# Covering a Charged Helical Face: A Minibinder against a Hemerythrin-like Protein

The target is a hemerythrin-like domain-containing protein from Alphaproteobacteria. The face considered here is built mostly from helices, and it poses a mixed chemical problem: greasy side chains lie among acids and bases, so a binder must cover carbon without leaving charges badly matched.

The target sequence is: MELAHAQMLRLCALLEEVADSLPASIDRRKCMMIACELEPLVRGIHRFEEETLLPAYERVLEQRGRGRGSVERLRAEHIEDECFAGELTEALLVLGRDGSVDNPEALGFMLRGFFEAQRRHVAFEREHVLPEIGCVEA

The starting minibinder, 81 residues long, is: MVFDEFDRDEQQYIIESLIDRLMMLAAKIVLRKKKNGEEVNPEEFRKIASKAESMRDKAKDAEGDDLKDIYDAVIDLLKEL

Here is the predicted structure of the unmutated complex.
């Protein structure tokens, strides 16, 4: 789990660099590289969480008589964020090929929403999910 | 989802999570309209962003019914999109 969190946070930093480069200082090669890697990385991390982390957390919540709404929210985020990753991939391909996009303000807004959402997702898992499972992966 | 059954930290996370996606959905709508050649009102998505940031700030110290009111407002905005 710690490796997956590190990979996601590195992706967030790369996306933040792209957002900061808009509209005028775009690294086109970086955009193309991120566009190729974004969806596979996001889906791979989500698969790992759904197969290992979330089932363990769900069992802990059940054992403690707590509702499963946070697990439902985390699973919904996986679905939603894979869709947003697809949208970002399309935009990053355009940005990498053309050096510009029609609406850099909207793209910047979406990039920032996405990487802040991922940082918040990781923080919740580190601060609440992992401690309650009692499973710490170093 | 039964918001009142969550503890305060979970409630905070859920609101922030929904606000993140509200902002991304608003951006997606703008990008889709531009891709389709439709006119975009830039003030409208900036209004959504401003409202989202206001709700995020209010949620930091809110509790109980006040936090529930913010959650309901976020849900209402998501339904409008």

On the target, Phe84, Phe109, Met110, Phe114 and Phe124 offer greasy ground. Glu77, Glu80, Asp81, Glu87 and Glu105 bring negative charge, while Arg66, Arg73 and Arg120 bring positive charge. The binder's helix 1 crosses most of this surface, and its helix 2 adds a smaller patch around Phe45 and Arg46. All structures and all shifts in binding described here are computed; none has been measured. Each mutant is built on the parent sequence, the best design so far, and replaces it only if predicted to bind better.

## The aromatic site around position 13

The first mutant swaps aspartate 9 to tyrosine and tyrosine 13 to histidine, both early in the binder's helix 1. In the parent sequence, Asp9 rests on the target's His128. Tyr13 sits among the target's Leu74, Glu77, Arg120, His121 and Phe124, and hydrogen-bonds to Glu77. Predicted affinity is essentially unchanged, so the parent stays. His13 keeps the hydrogen bond to Glu77 and the contact with Phe124 but loses the others. Tyr9 touches both Phe124 and His128 and hydrogen-bonds to the target's Glu127. The added aromatic contact at 9 may offset the smaller ring at 13.

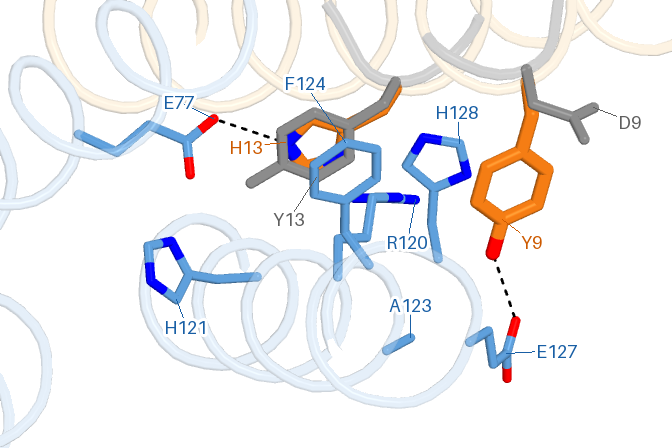
Tyrosine 13 to histidine and aspartate 9 to tyrosine, near the target's Glu77, His121, Phe124 and His128, with the old side chains gray, the new ones orange and the target's residues blue. These views use one predicted model apiece and draw its polar contacts as dashes; the text goes by what most predictions agree on, which may be fewer bonds.

The next mutant swaps tyrosine 13 to asparagine and aspartate 20 to glycine. Asp20, two turns further along helix 1, touches the target's Ala117 and forms a salt bridge with its Arg120. Computed binding goes down. Asn13 retains only a hydrogen bond, now to the target's Arg73, and Gly20 makes no steady contact. A small polar side chain probably cannot replace the broad contact of an aromatic ring, though the salt bridge lost at 20 may matter too.

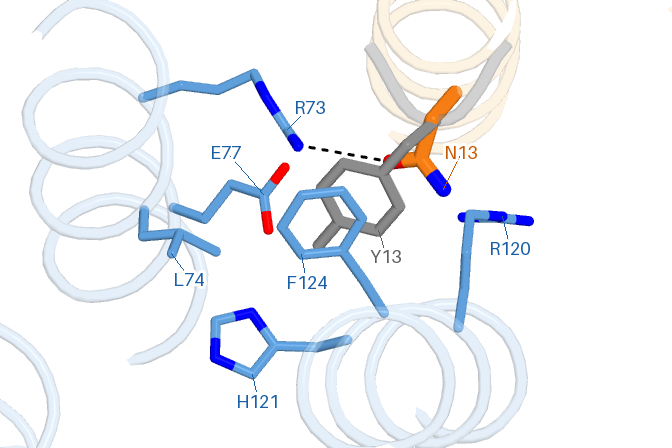
Tyrosine 13 to asparagine, near the target's Arg73, Leu74, Glu77, Arg120, His121 and Phe124.

Four swaps come together in the third mutant: aspartate 9 to asparagine, serine 17 to glutamate, methionine 24 to arginine and arginine 32 to glutamine. In the parent sequence, Ser17 hydrogen-bonds to the target's Arg73 and Glu77, Met24 covers its Phe84, Gly113 and Phe114, and Arg32 forms a salt bridge with its Glu87. The mutant underperforms in silico. Arg24 gains salt bridges with the target's Glu80 and Glu87 but leaves Gly113 and Phe114. Glu17 pairs with Arg120, yet lies close to the target's Glu77 and Asp81. Gln32 has no steady contact, and Asn9 only grazes His128. Negative charge beside two acids is a likely cost, but the four effects cannot be separated.

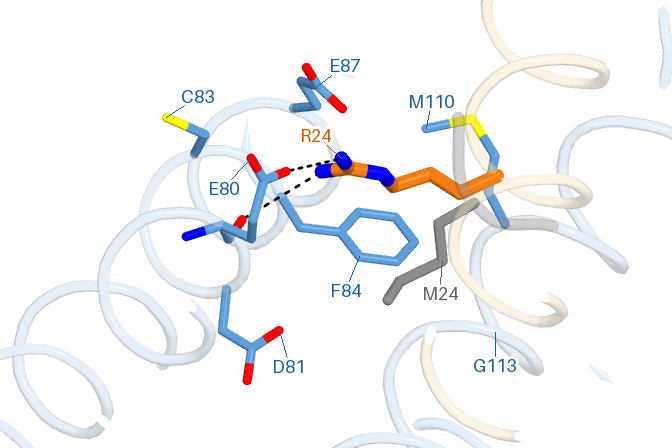
Methionine 24 to arginine, near the target's Glu80, Asp81, Phe84, Glu87 and Gly113.

Position 13 changes again in a mutant that swaps tyrosine 13 to glutamate and leucine 18 to aspartate. Leu18 makes only slight contact with the target's Arg73. This mutant is expected to be a weaker binder. Glu13 loses all of Tyr13's contacts and comes near the target's Glu127, while Asp18 touches nothing steadily. The like charges at 13, in place of an aromatic contact, plausibly hurt; the share due to position 18 is unknown.

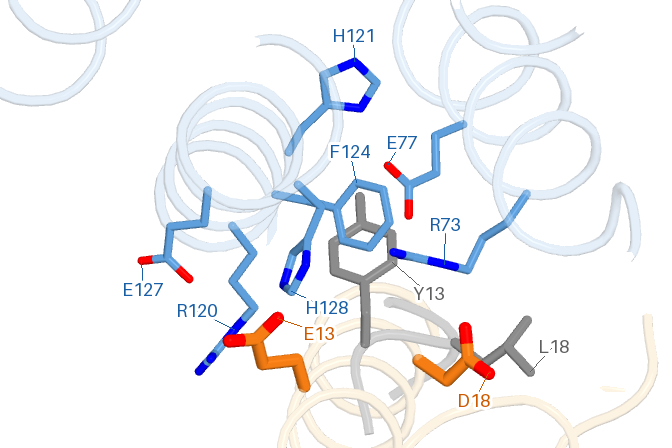
Tyrosine 13 to glutamate and leucine 18 to aspartate, near the target's Arg73, Glu77, Phe124 and Glu127.

## The far end of helix 1 and the facing patch of helix 2

The swaps now move outward: methionine 1 to serine, leucine 31 to methionine, arginine 32 to leucine and arginine 56 to aspartate. Met1, in the leading loop, brushes the target's Gly69. Leu31 rests on its Ala106, Arg32 pairs with its Glu87, and Arg56, in helix 2, lies near its Arg120, a like charge. Predicted affinity holds level, and the parent sequence is retained. Met31 touches Leu107 and Met110 as well as Ala106, whereas Ser1, Leu32 and Asp56 have no steady contacts. The wider greasy contact at 31 may compensate for the salt bridge lost at 32.

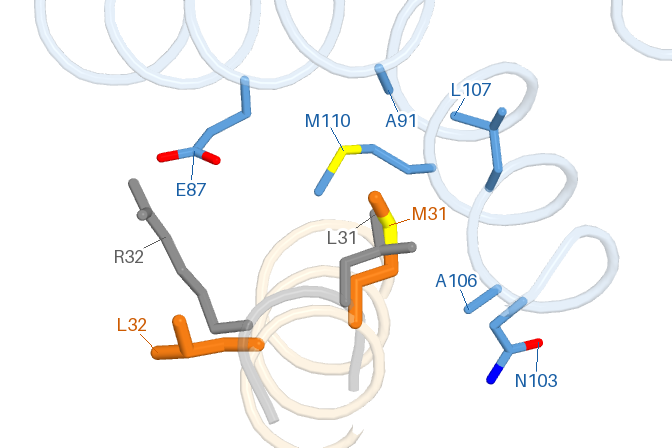
Leucine 31 to methionine and arginine 32 to leucine, near the target's Glu87, Ala106, Leu107 and Met110.

Another four-swap mutant takes aspartate 7 to glutamate, arginine 21 to leucine, leucine 31 to glutamate and lysine 34 to proline. Asp7 forms a salt bridge with the target's Arg66. Arg21 lies against Phe84 and pairs with Glu77, Glu80 and Asp81, despite Arg73 nearby. Leu31 covers Ala106, and Lys34 touches Asn103. Together the swaps are predicted to weaken binding. Leu21 keeps only a contact with Glu80, Glu31 sits near the target's Glu87, Glu7 scarcely reaches Arg66, and Pro34 reaches nothing. Losing positive charge beside three acids is one likely cost among several.

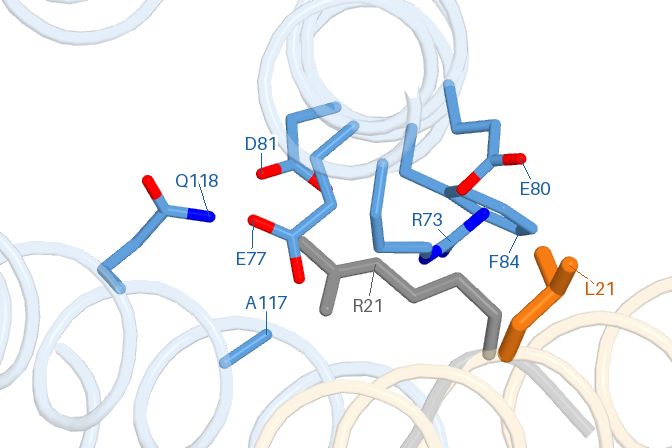
Arginine 21 to leucine, near the target's Arg73, Glu77, Glu80, Asp81 and Phe84.

On helix 2, one mutant swaps phenylalanine 45 to tryptophan and arginine 56 to asparagine. Phe45 lies on the target's Phe109; Arg56 again has only Arg120 nearby. Computed binding neither rises nor falls appreciably. Trp45 stays on Phe109 and also touches the target's Glu105 and Ala106, while Asn56 has no steady contact. A large aromatic ring seems to be tolerated at 45, although its extra contacts bring no predicted gain here.

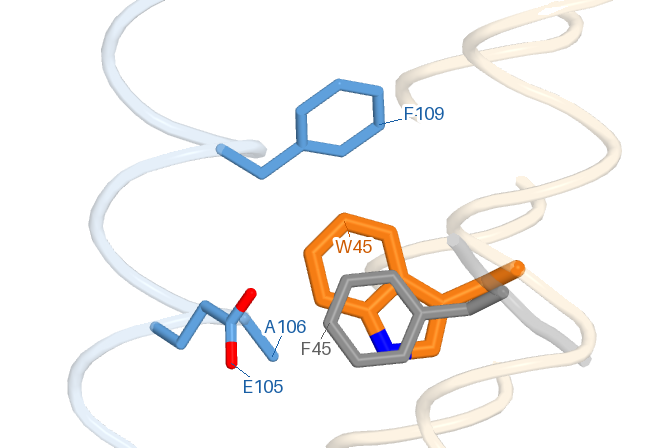
Phenylalanine 45 to tryptophan, near the target's Glu105, Ala106 and Phe109.

## The middle of helix 1 and arginine 46

Tyrosine 13 to tryptophan is paired with methionine 24 to leucine. The parent's Tyr13 still has its ring of five neighbors and its hydrogen bond to the target's Glu77, and Met24 still covers Phe84, Gly113 and Phe114. The mutant is expected to be a much weaker binder. The model does not settle on a dependable placement, so there are no new contacts to interpret. Tryptophan's extra bulk may be hard to fit, but the blame could equally lie with position 24.

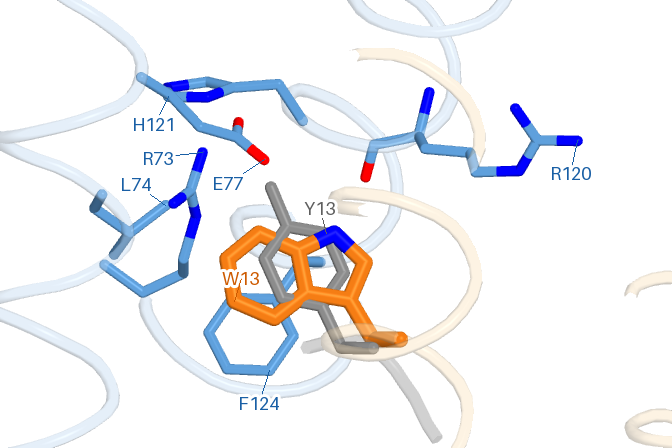
Tyrosine 13 to tryptophan, near the target's Arg73, Leu74, Glu77, Arg120, His121 and Phe124.

The same methionine 24 to leucine swap returns, this time beside arginine 46 to glutamate. Arg46, on helix 2, forms a salt bridge with the target's Glu105. Predicted affinity is far lower. Once more, the binder's placement is too uncertain for its contacts to be read. Reversing the charge opposite Glu105 is a plausible cost; Leu24 is common to both of these mutants, but neither tests it alone.

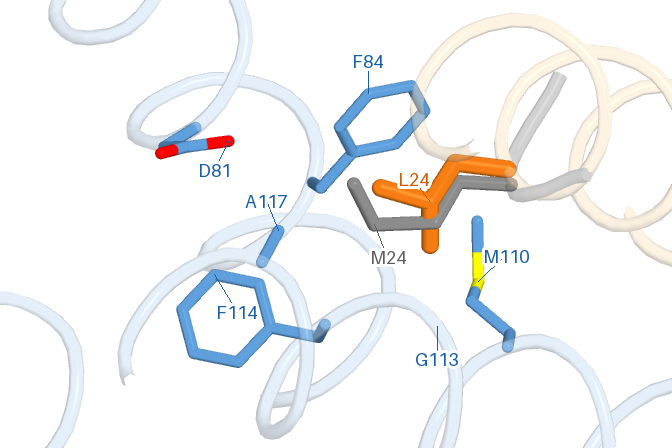
Methionine 24 to leucine, near the target's Phe84, Met110, Gly113 and Phe114.

Next, aspartate 20 becomes serine and arginine 21 becomes lysine. In the parent sequence, Asp20 pairs with the target's Arg120 and touches Ala117, and Arg21 pairs with its three acids. The mutant performs on a par with the parent in silico. Ser20 hydrogen-bonds to Arg120, and Lys21 keeps a salt bridge with Glu80 alone. Retaining positive charge at 21 may help explain why little is lost.

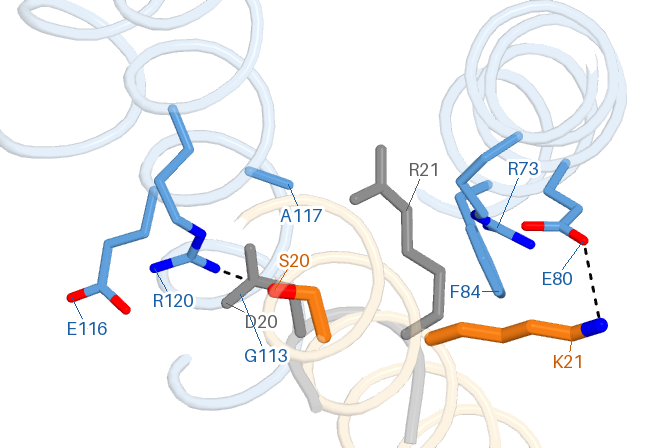
Arginine 21 to lysine and aspartate 20 to serine, near the target's Arg73, Glu80, Phe84, Ala117 and Arg120.

The following mutant swaps methionine 1 to asparagine and arginine 32 to tyrosine. Met1 grazes the target's Gly69, and Arg32 pairs with its Glu87. Computed binding goes down by a large margin. Neither new side chain makes steady contact, and Tyr13 loses the target's Leu74 and His121. These changes do not explain so large a drop, particularly as Leu32 also lacks the salt bridge in a mutant that holds level.

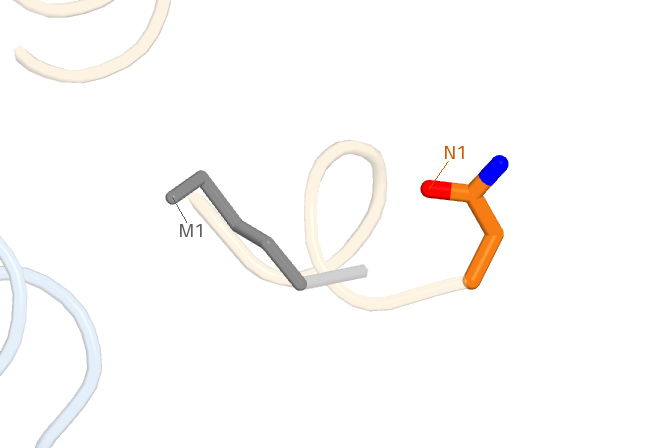
Methionine 1 to asparagine, with the old binder laid onto the new pose and no target residue close enough to be drawn.

Methionine 24 to histidine now joins arginine 46 to asparagine. The old side chains cover the target's Phe84, Gly113 and Phe114 and pair with its Glu105, respectively. The mutant is predicted to weaken binding. The binder adopts a different pose, in which His24 lies against the target's Arg43 and Asn46 finds no steady partner. A more polar ring may suit the greasy site at 24 poorly, but the loss at 46 is entangled with it.

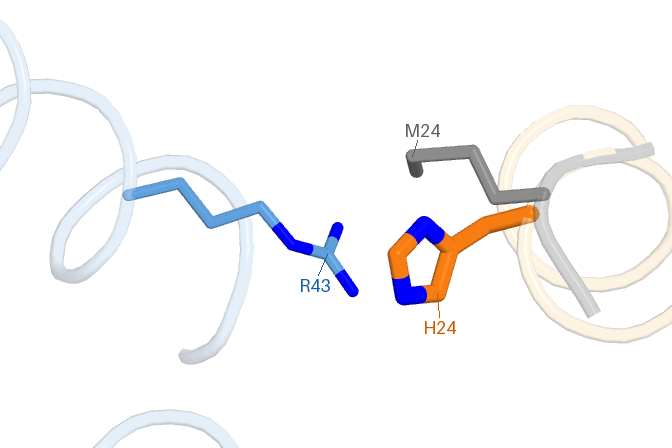
Methionine 24 to histidine, with the old binder laid onto the new pose, near the target's Arg43.

Aspartate 20 to serine reappears with arginine 46 to alanine. As before, the parent pairs Asp20 with the target's Arg120 and Arg46 with its Glu105. This mutant underperforms the parent sequence in silico. Ser20 again hydrogen-bonds to Arg120, Ala46 makes no steady contact, and Arg21 loses its salt bridge with Glu77. Because Ser20 also occurs in a mutant that holds level, losing the charge at 46 is the likelier cost, though not a proven one.

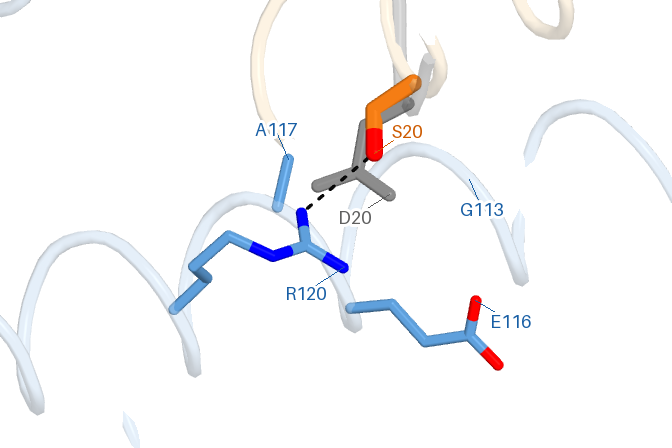
Aspartate 20 to serine, near the target's Gly113, Glu116, Ala117 and Arg120.

## From the start of helix 1 to the helix 2 patch

Here glutamate 16 becomes glutamine and lysine 28 becomes methionine. Glu16 touches the target's Arg120 and forms a salt bridge with it; Lys28 lies against Glu87 and Met110. The mutant outperforms the parent sequence in silico, and both swaps are carried forward. Gln16 still touches Arg120, without the salt bridge. Met28 adds Phe84 to the contacts with Glu87 and Met110, and Phe45 now reaches Ala106. An uncharged, greasy side chain probably suits Phe84 and Met110 better than lysine, but the pair is not tested separately.

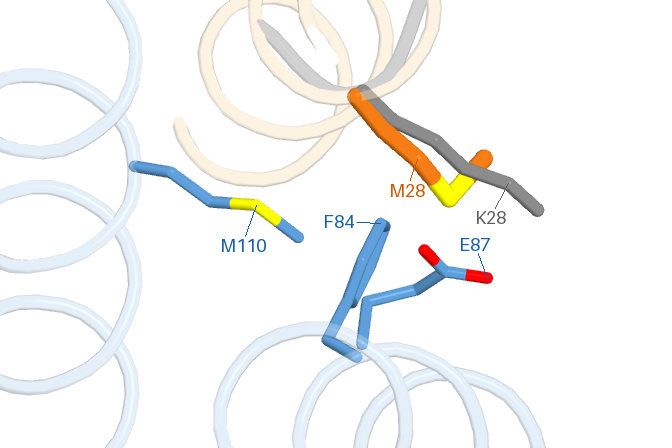
Lysine 28 to methionine, near the target's Phe84, Glu87 and Met110.

On this new parent, glutamate 10 becomes threonine and isoleucine 14 becomes proline. Glu10 pairs with the target's Arg66, hydrogen-bonds to Ser70 and touches Phe124, while Ile14 rests on Arg73. Predicted affinity is higher, and both swaps join the parent. Thr10 gives up the salt bridge but keeps the hydrogen bond and Phe124, and adds His128. Pro14 stays on Arg73. In the loop, Phe6 gains Ser70 and Arg73, and the backbone of Glu5 hydrogen-bonds to that of Gly69. These added loop contacts may contribute, but which swap brings them is unclear.

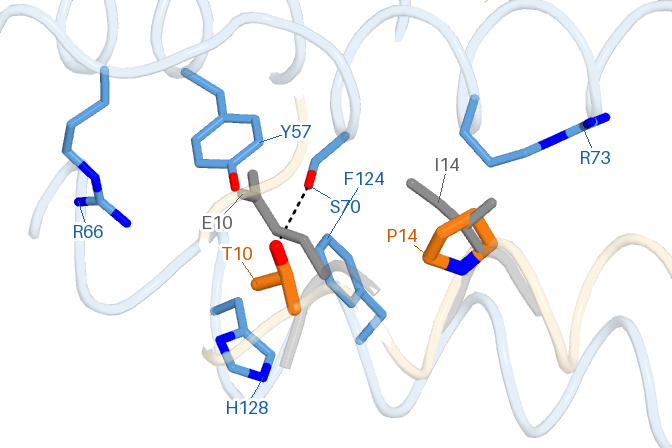
Glutamate 10 to threonine and isoleucine 14 to proline, near the target's Arg66, Ser70, Arg73, Phe124 and His128.

Both helices change in a mutant with threonine 10 to asparagine, phenylalanine 45 to tyrosine, arginine 46 to histidine and alanine 49 to phenylalanine. In the current parent, Thr10 has the contacts just described, Phe45 covers the target's Glu105, Ala106 and Phe109, Arg46 pairs with Glu105, and Ala49 touches Phe109. Computed binding goes down. Asn10 trades its hydrogen bond to Ser70 for one to His128. Tyr45 only skims Asn103 and Glu105, His46 hydrogen-bonds to Glu105, and Phe49 remains on Phe109. Tyrosine's added polarity may fit the greasy patch at 45 less well, although any of the four swaps could contribute.

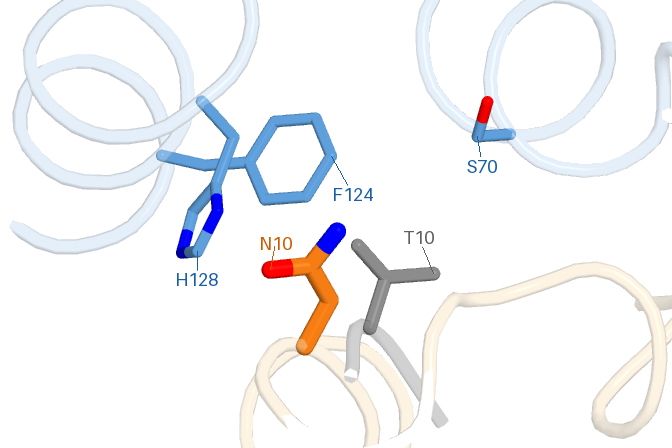
Threonine 10 to asparagine, near the target's Ser70, Phe124 and His128.

Four swaps also make up the next mutant: threonine 10 to glutamate, methionine 24 to isoleucine, lysine 34 to glycine and alanine 49 to glutamine. Thr10 hydrogen-bonds to the target's Ser70, Met24 covers Phe84, Gly113 and Phe114, Lys34 touches Asp102, and Ala49 touches Phe109. The mutant is expected to be a stronger binder, and all four swaps are kept. Glu10 again pairs with Arg66, hydrogen-bonds to Tyr57 and touches Phe124 and His128. Ile24 keeps Met24's contacts and adds Met110. Gln49 stays on Phe109, while Gly34 has no steady contact. The renewed charge pairing at 10 is a plausible benefit, but the gain belongs to the set.

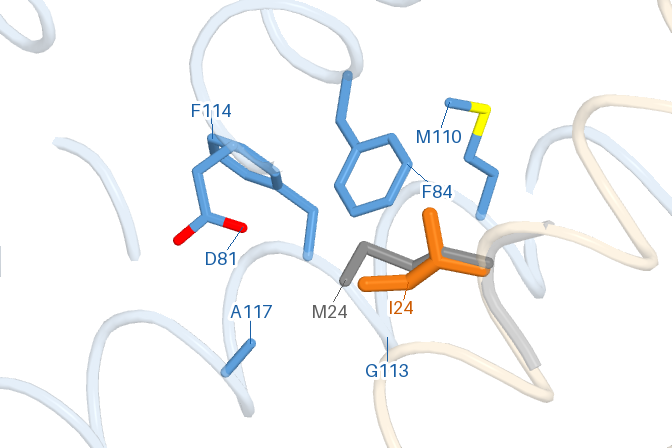
Methionine 24 to isoleucine, near the target's Phe84, Met110, Gly113 and Phe114.

This last mutant is the best design overall, with predicted affinity far higher than that of the starting sequence. It differs from the start by Pro14, Gln16, Ile24, Met28, Gly34 and Gln49; position 10 is glutamate once more.

The final sequence is: MVFDEFDRDEQQYPIQSLIDRLMILAAMIVLRKGKNGEEVNPEEFRKIQSKAESMRDKAKDAEGDDLKDIYDAVIDLLKEL

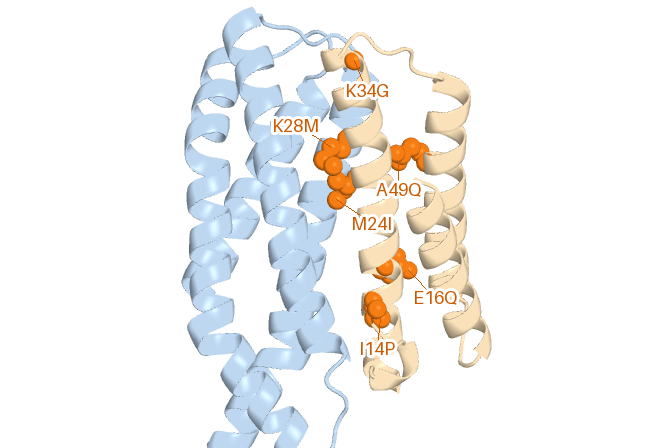
The whole final complex, with the target pale blue, the binder pale orange and the side chains that differ from the start shown as orange spheres.

## What this target wants from a binder

The predictions favor a greasy stripe along helix 1, flanked by matched charges. At position 13, tyrosine is the safest choice: histidine holds level beside Tyr9, while mutants with asparagine, glutamate or tryptophan are all predicted to be weaker. Position 24 favors methionine or isoleucine over arginine or histidine. Leucine appears in two steep predicted losses that its greasy character does not explain, so shape may matter there. Methionine looks suitable at 28, leucine or methionine at 31, and phenylalanine or tryptophan at 45.

Among the charges, position 46 favors arginine opposite the target's Glu105, since every mutant that replaces it is predicted to be weaker, always with other swaps present. Position 21 favors a positive side chain facing the target's acids. Glutamate at 10 can pair with Arg66, though threonine also appears in an improved design. Position 20 accepts aspartate or serine near Arg120, while the role of Arg32 remains unsettled.

What to avoid, on these predictions, is negative charge at 13, 17, 31 or 46, where the target's own acids lie close, and polar replacements on the greasy stripe. Most of these lessons come from combined swaps, so they are best treated as hypotheses for single-swap tests.